Target, a dihydroneopterin aldolase/epimerase domain-containing protein from Oxalobacteraceae (possibly a single domain of it): MDTRVISWTIEVADINTQLRVGIWDHEREFQPIRINLSLRAIAPAFPDTIEDCLNYQPICRWITEEWPKQPHTPLLETKMRELMTFVFNFDARVEWVDLAISKPTAISEAYGVGIRMALSRADFEVAFRQSVVAPSVVRHLNNAVLSL

Starting design, a 65-residue minibinder: SPAERMLRKLDMAEESLEDVVDDVMEELGADSMSEEEREELREEIRAEAREYLEKQRKEVKERQQ

Predicted starting complex, target first:
Amino acid sequence: MDTRVISWTIEVADINTQLRVGIWDHEREFQPIRINLSLRAIAPAFPDTIEDCLNYQPICRWITEEWPKQPHTPLLETKMRELMTFVFNFDARVEWVDLAISKPTAISEAYGVGIRMALSRADFEVAFRQSVVAPSVVRHLNNAVLSL
Amino acid sequence: SPAERMLRKLDMAEESLEDVVDDVMEELGADSMSEEEREELREEIRAEAREYLEKQRKEVKERQQ
Repeated sequence: MDTRVISWTIEVADINTQLRVGIWDHEREFQPIRINLSLRAIAPAFPDTIEDCLNYQPICRWITEEWPKQPHTPLLETKMRELMTFVFNFDARVEWVDLAISKPTAISEAYGVGIRMALSRADFEVAFRQSVVAPSVVRHLNNAVLSL
Repeated sequence: SPAERMLRKLDMAEESLEDVVDDVMEELGADSMSEEEREELREEIRAEAREYLEKQRKEVKERQQ
């Protein structure tokens, strides 16, 4: 069957987890974290099988069960990178991710404070390369200079 | 002088830049990439390397002031 592909939007609204993130001493312990995730994935307009669809359940399970196992990080931006990396690597059909991470209990006067980022796959791949490529380049150049 | 030695080493490293590119490509597992992806990654590595070498040259020259 010849089917057209289109971009589907999948929403995961207000999913809650616990993370160790932040610069304050008490933030080395778990704190509540609220996630809003919207993603676009290429799929047939009229899917016939479960394999034609992006399954959001493993993403939700990772957010609640596996992500909390990651080490403490000082910056919320690092947690953003961790989840962006997981989602883009989860399925090659993911073309765009809009992700909001907030601390609902950090400021008592606020419903929550946090960050939001949206990336295309192209932008994600550039960001990934910079996080891996630059350190590798520096390491190999330093080794070459030291050996001369 | 130590600064002159370091600048010569940086120049020599730049003359052999393709060896560094090859090493980084190998470390990043580029064999599994398409030829187009490998070419794009090589150019990214070259750009990063040249930027780093220029920064190092600048720092060496600033120490001489």

The binder's three helices began against the target's largely helical C-terminal stretch, from R129 to L148, where nonpolar V137, L141 and V145 lay beside polar S136, R139 and H140. All structures and outcomes here were computed predictions, not measurements, and real binding may differ.

Step 1 was A13V+R50L. Binder A13 had only grazed target V145 and L148, and R50 had no steady contact. With these substitutions, affinity was predicted to increase. V13 packed against target A144 and V145, binder A49 met target L141, and L50 stayed off the interface. Valine plausibly filled a nonpolar gap, though neither change was tested alone. This became the working design.

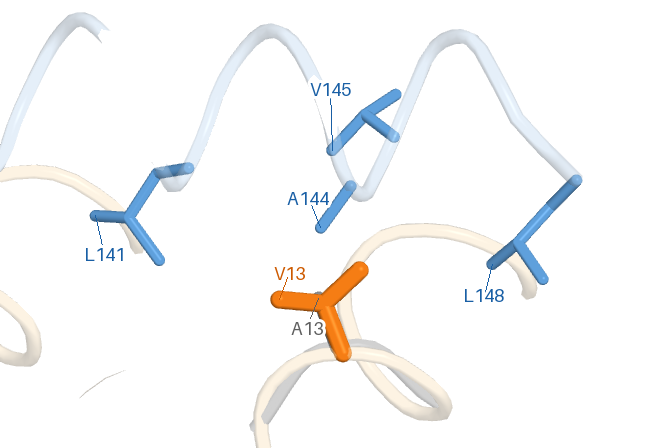
A13V beside target L141, A144, V145 and L148, with the old side chain gray, the new one orange and target residues blue. Dashes in these pictures mark polar contacts in a single prediction; only those that persist from model to model count as bonds in the text.

Step 2, V13A+E27K, reverted that valine and replaced a glutamate that had hydrogen-bonded to target S136 and H140 and paired with R139. The variant was expected to bind less avidly than the working design. A13 only brushed V145, and K27 kept just the H140 bond. Both thinner packing and the lost salt bridge may have contributed.

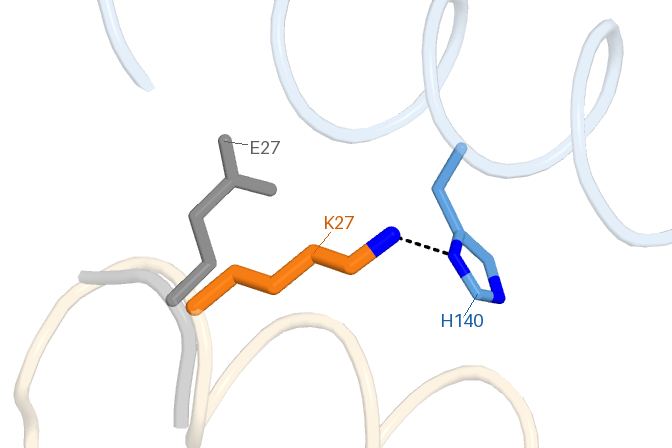
E27K beside target H140.

Step 3 was E48T+A49S. Binder E48 had rested on target A134 and V137, and A49 on L141. In the model, the pair left binding no better or worse. T48 preserved the packing while S49 made only faint contact, suggesting some tolerance here. Neither was kept.

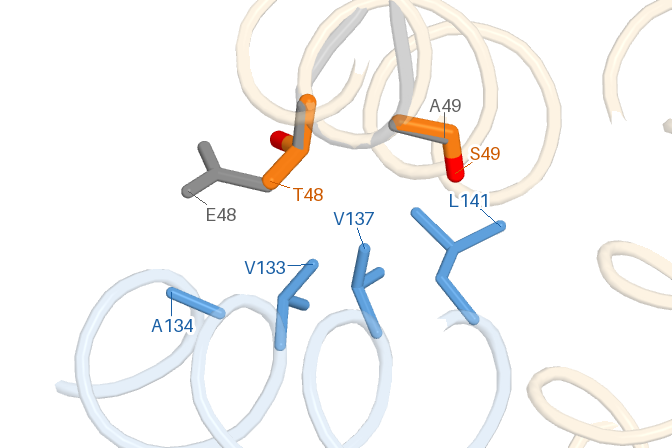
E48T+A49S with target V133, A134, V137 and L141.

Step 4, V20I+K58R, changed a valine lying against target H140 and L141 and a lysine without steady contact. The complex was predicted to form about as readily. I20 touched the same residues, apparently with room for its extra carbon, and R58 found no partner. The working design stood.

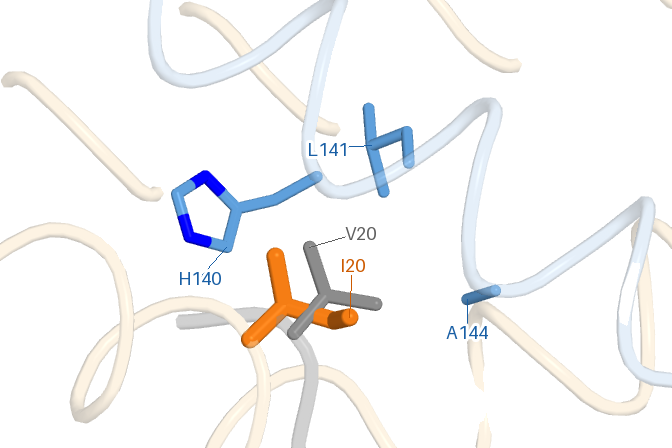
V20I with target H140, L141 and A144.

Step 5 was E37R+Y52D. Binder E37 had skimmed target N89 and A92, while Y52 had covered V138 and L141 and hydrogen-bonded to N142. Following these substitutions, predicted affinity rose sharply. R37 lay against target N89, hydrogen-bonded to it and formed a salt bridge with E125, despite the nearby positive R121. D52 retained only L141. Binder L28 left target V133 for F128, which binder L41 also reached, and binder E36 met target A92. The broader interface probably helped, though removing tyrosine could also have mattered. Both substitutions entered the working design.

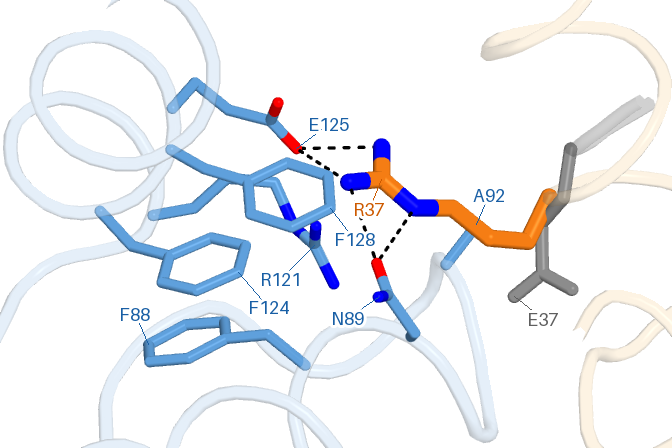
E37R among target residues including N89, R121, E125 and F128.

Step 6, A49Q+Q56R, enlarged an alanine tucked against target L141 and a glutamine hydrogen-bonded to N142. The variant was expected to bind far less avidly. It could not be placed reliably on the target, so crowding at position 49 remained only a guess.

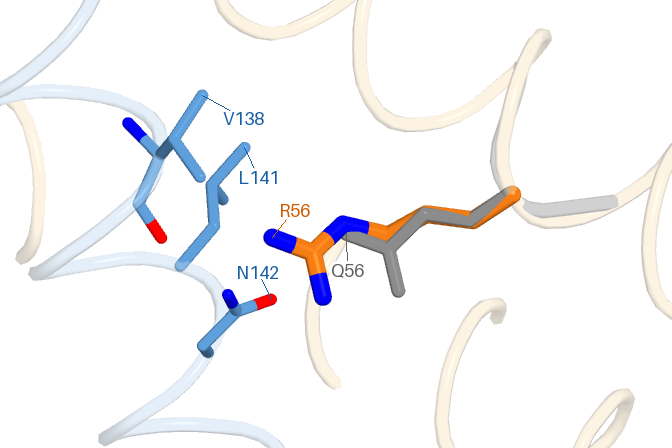
Q56R overlaid on the earlier pose, with target V138, L141 and N142.

Step 7 was L41F+D52W. Binder L41 had contacted target F128, and D52 had contacted L141. In the model, the binder became much worse at binding. F41 added target V133, and W52 spread over V138, L141, N142 and V145. However, binder R37 lost its salt bridge, L28 lost target F128, and L53 lost target L141. The rings seemed to gain local contact at the expense of the wider fit.

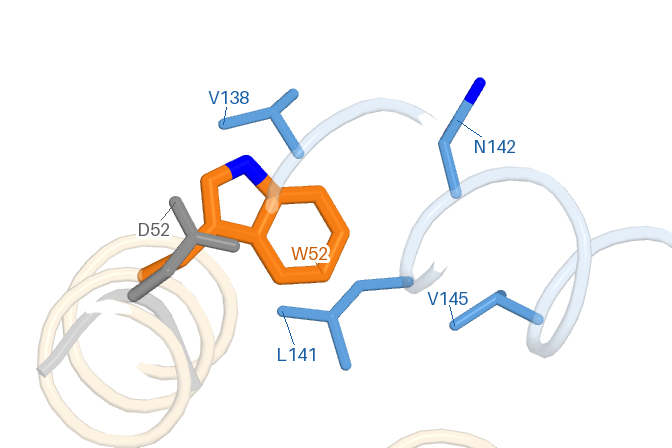
D52W with target V138, L141, N142 and V145.

Step 8, L17E+L53H, replaced leucines near target L141, which L17 had grazed and L53 had packed against. The complex was predicted to form less readily. E17 had no steady contact, H53 scarcely reached L141, and binder A49 lost it too. Weaker nonpolar cover of that leucine was a likely cause.

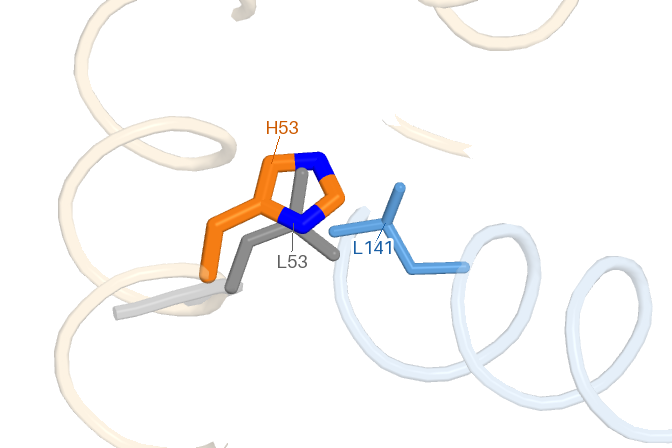
L53H beside target L141.

Step 9 was V20T+R37E. Binder V20 had touched target H140 and L141, and R37 had engaged N89 and E125. With this pair, affinity was expected to fall steeply. T20 kept only L141, and E37 merely brushed target R121. Glutamate could not pair with the acidic E125, although the more polar threonine may have shared the blame.

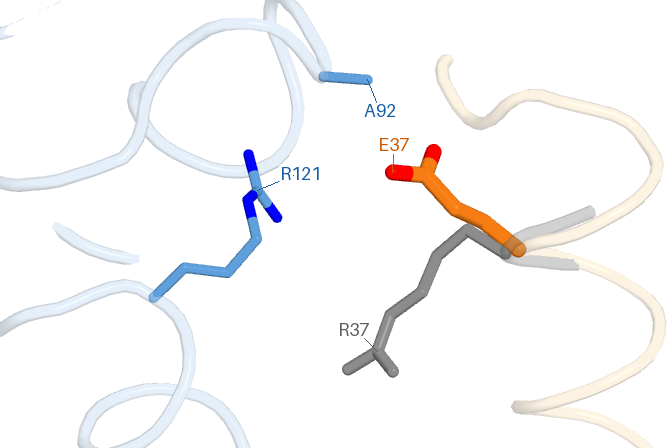
R37E with target A92 and R121.

Step 10 was V13L+V24T. Binder V13 had sat on target A144 and V145, and V24 on S136, V137 and H140. The variant was predicted to bind less avidly. L13 traded V145 for L141, T24 lost H140, and binder Q56 lost its bond to target N142. Extra length at 13 or a hydroxyl at 24 may have unsettled the fit.

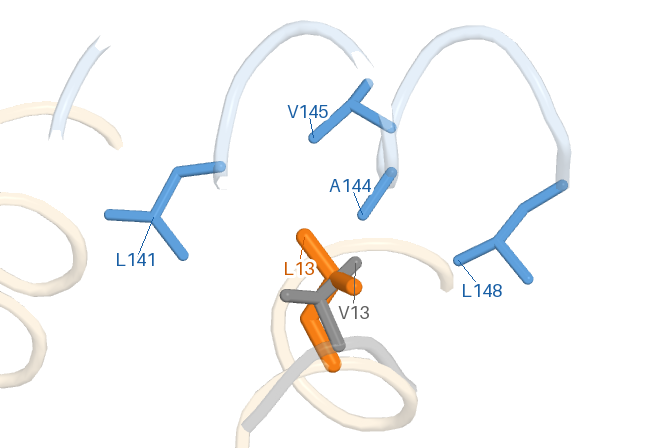
V13L with target L141, A144, V145 and L148.

Step 11, V24N+L53N, put amides where valine had met target S136, V137 and H140 and leucine had met L141. Modelled binding became far worse. No dependable arrangement emerged, possibly because burying polar amides against nonpolar side chains is costly.

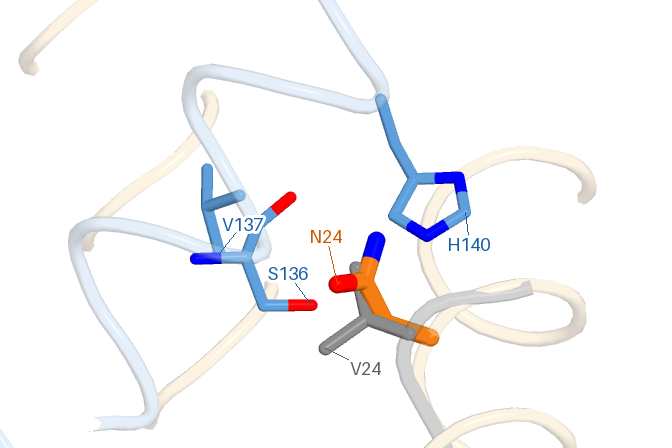
V24N overlaid on the earlier pose, with target S136, V137 and H140.

Step 12 was L28M+S32V. Binder L28 had leaned on target F128, and loop residue S32 had skimmed F86 and F90. The complex was expected to form much less readily. V32 packed against target P58, F86 and F90, but M28 left F128 for glancing contacts, and binder R37 lost its salt bridge. The new loop packing apparently failed to offset those losses.

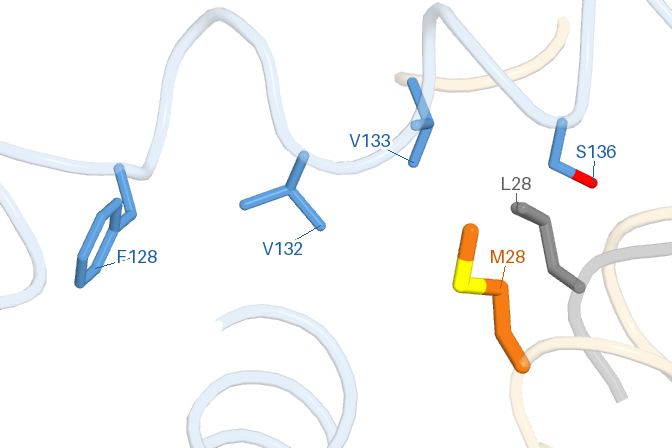
L28M with target F128, V132, V133 and S136.

Step 13 was V24H+I45Y. Binder V24 had nestled among target S136, V137 and H140, while I45 had lightly touched V133 and V137. After these substitutions, predicted affinity dropped sharply. The model gave no trustworthy placement, perhaps because the rings were too bulky for the space between the helices.

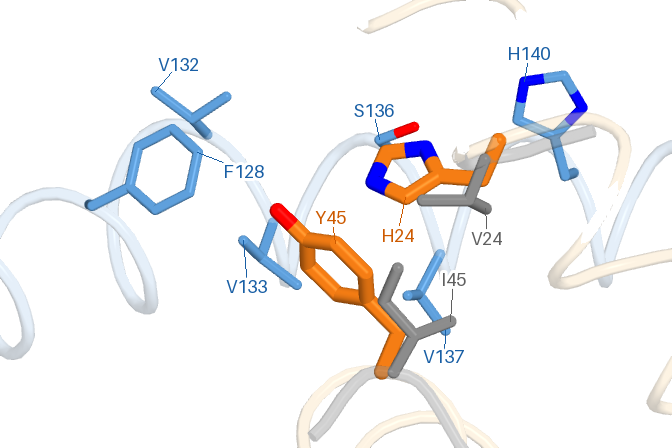
V24H+I45Y overlaid on the earlier pose, with target residues including V133, S136, V137 and H140.

Step 14, M12L+D23S, changed residues resting on target L148 and H140, respectively. The variant was expected to bind about as well as the working design. L12 and S23 kept those partners, suggesting that neither the sulfur nor the charge was essential. The pair was not adopted.

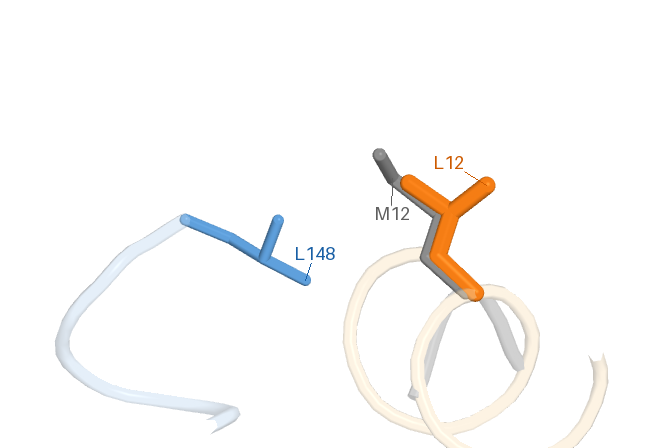
M12L beside target L148.

Step 15 was V20W+M33R. Binder V20 had adjoined target H140 and L141, and loop residue M33 had lain against N89. In the model, binding was far poorer. The binder had no well-defined position. Tryptophan may have overfilled a site that accepted isoleucine, but the arginine's effect could not be separated.

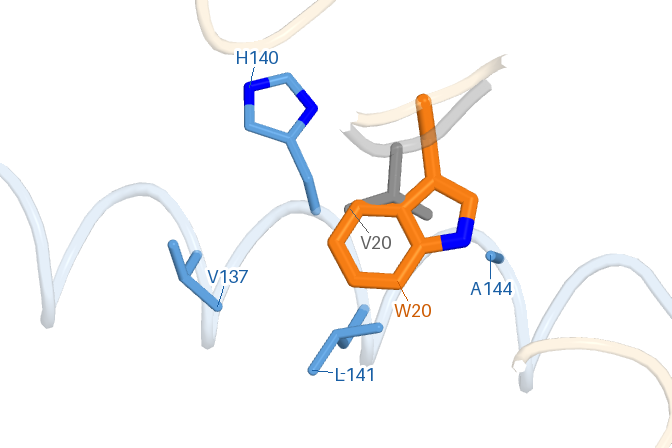
V20W overlaid on the earlier pose, with target V137, H140, L141 and A144.

Step 16, V20T+E51W, changed the same valine and a glutamate salt-bridged to target R129. The complex was predicted to form far less readily. The binder shifted, T20 lost target H140, and W51 only grazed R129. Losing the charge pair, adding polarity at 20, or both could have been responsible.

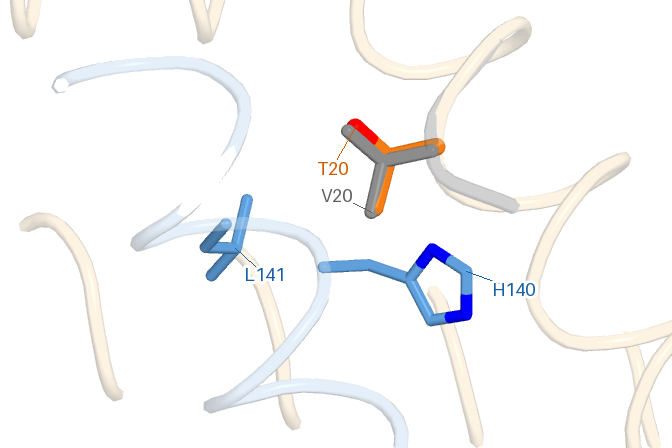
V20T with target H140 and L141.

Step 17 was E44D+Q56L. Binder E44 had touched target R129, close to the like-charged E125, and Q56 had hydrogen-bonded to N142. With these changes, computed affinity decreased greatly. The binder moved, leaving D44 without steady contact and L56 against target I23, P74 and L75. Exchanging a directional bond for a greasy side chain may have encouraged a different placement.

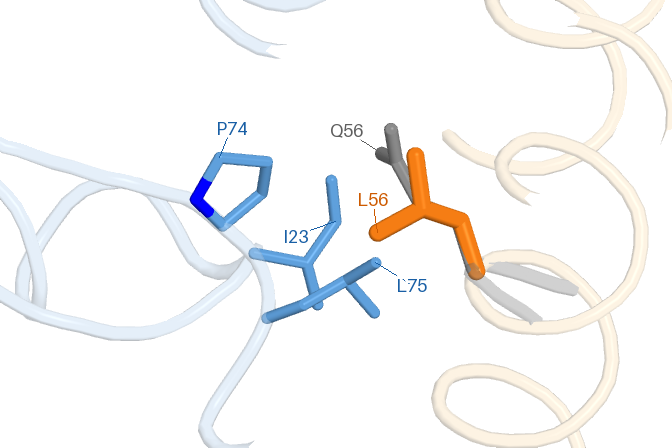
Q56L with target I23, P74 and L75.

Step 18 was R37K+E51T. Binder R37 had held target N89 and E125, and E51 had paired with R129. The variant was expected to bind much less avidly. K37 kept the E125 salt bridge but lost N89, T51 had no steady partner, and binder L28 and L41 left target F128. Positive charge alone may have been insufficient at 37, though the lost pairing at 51 was another explanation.

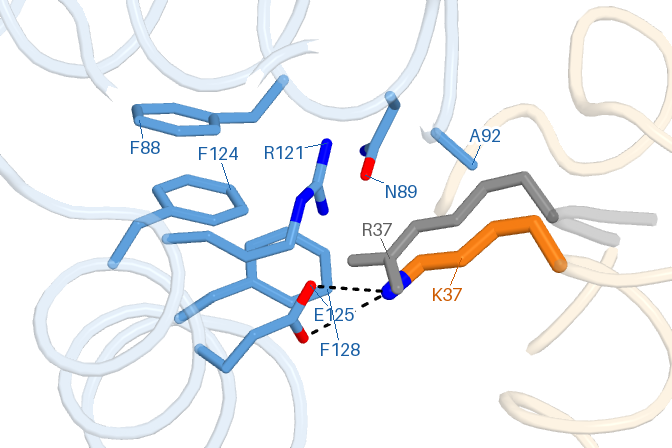
R37K among target residues including N89, R121, E125 and F128.

Step 19, R37E+E44D, reversed the charge of that arginine and shortened the glutamate lying on target R129. The complex was predicted to form much less readily. D44 gained a salt bridge to R129, but E37 lost target N89 and E125, and binder L28, M33 and E36 lost target F128, N89 and A92, respectively. The new charge pair apparently could not replace that network.

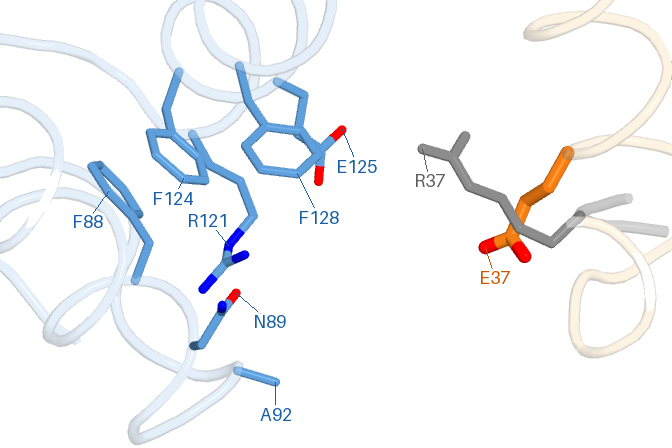
R37E among target residues including N89, A92, E125 and F128.

The best design overall was the working design from step 5, carrying A13V+E37R+R50L+Y52D. It was predicted to bind far better than the start, with a confidently modelled interface.

Final sequence: SPAERMLRKLDMVEESLEDVVDDVMEELGADSMSEERREELREEIRAEALEDLEKQRKEVKERQQ

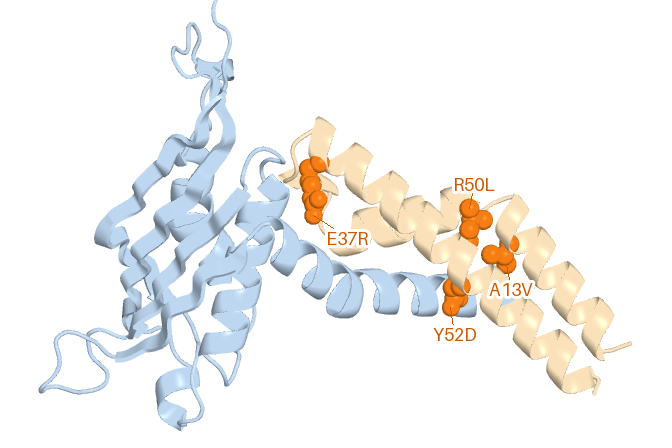
The final complex, with the target pale blue, the binder pale orange and side chains that differ from the start as orange spheres.

The predictions favored modestly sized nonpolar side chains along the target's C-terminal helix: binder V13 against target A144 and V145, valine or isoleucine at 20 against H140 and L141, V24 against V137 and H140, and A49 and L53 around L141. They also favored extending the interface, with binder leucines 28 and 41 on target F128 and an arginine at 37, whose guanidinium group can offer both hydrogen bonds and charge, reaching target N89 and E125. Polar partners completed the fit, with binder E27, E51 and Q56 meeting target R139, R129 and N142, respectively.

Binder positions 12, 23 and 48 tolerated the replacements tried, as 49 did serine. Because substitutions came in pairs, individual blame remained an inference. The predictions disfavored variants with polar or bulky residues at 20 and 24, polar residues at 53, added rings at 41 and 52, or loss of the polar partners at 27, 37, 51 and 56, even when new contacts appeared elsewhere.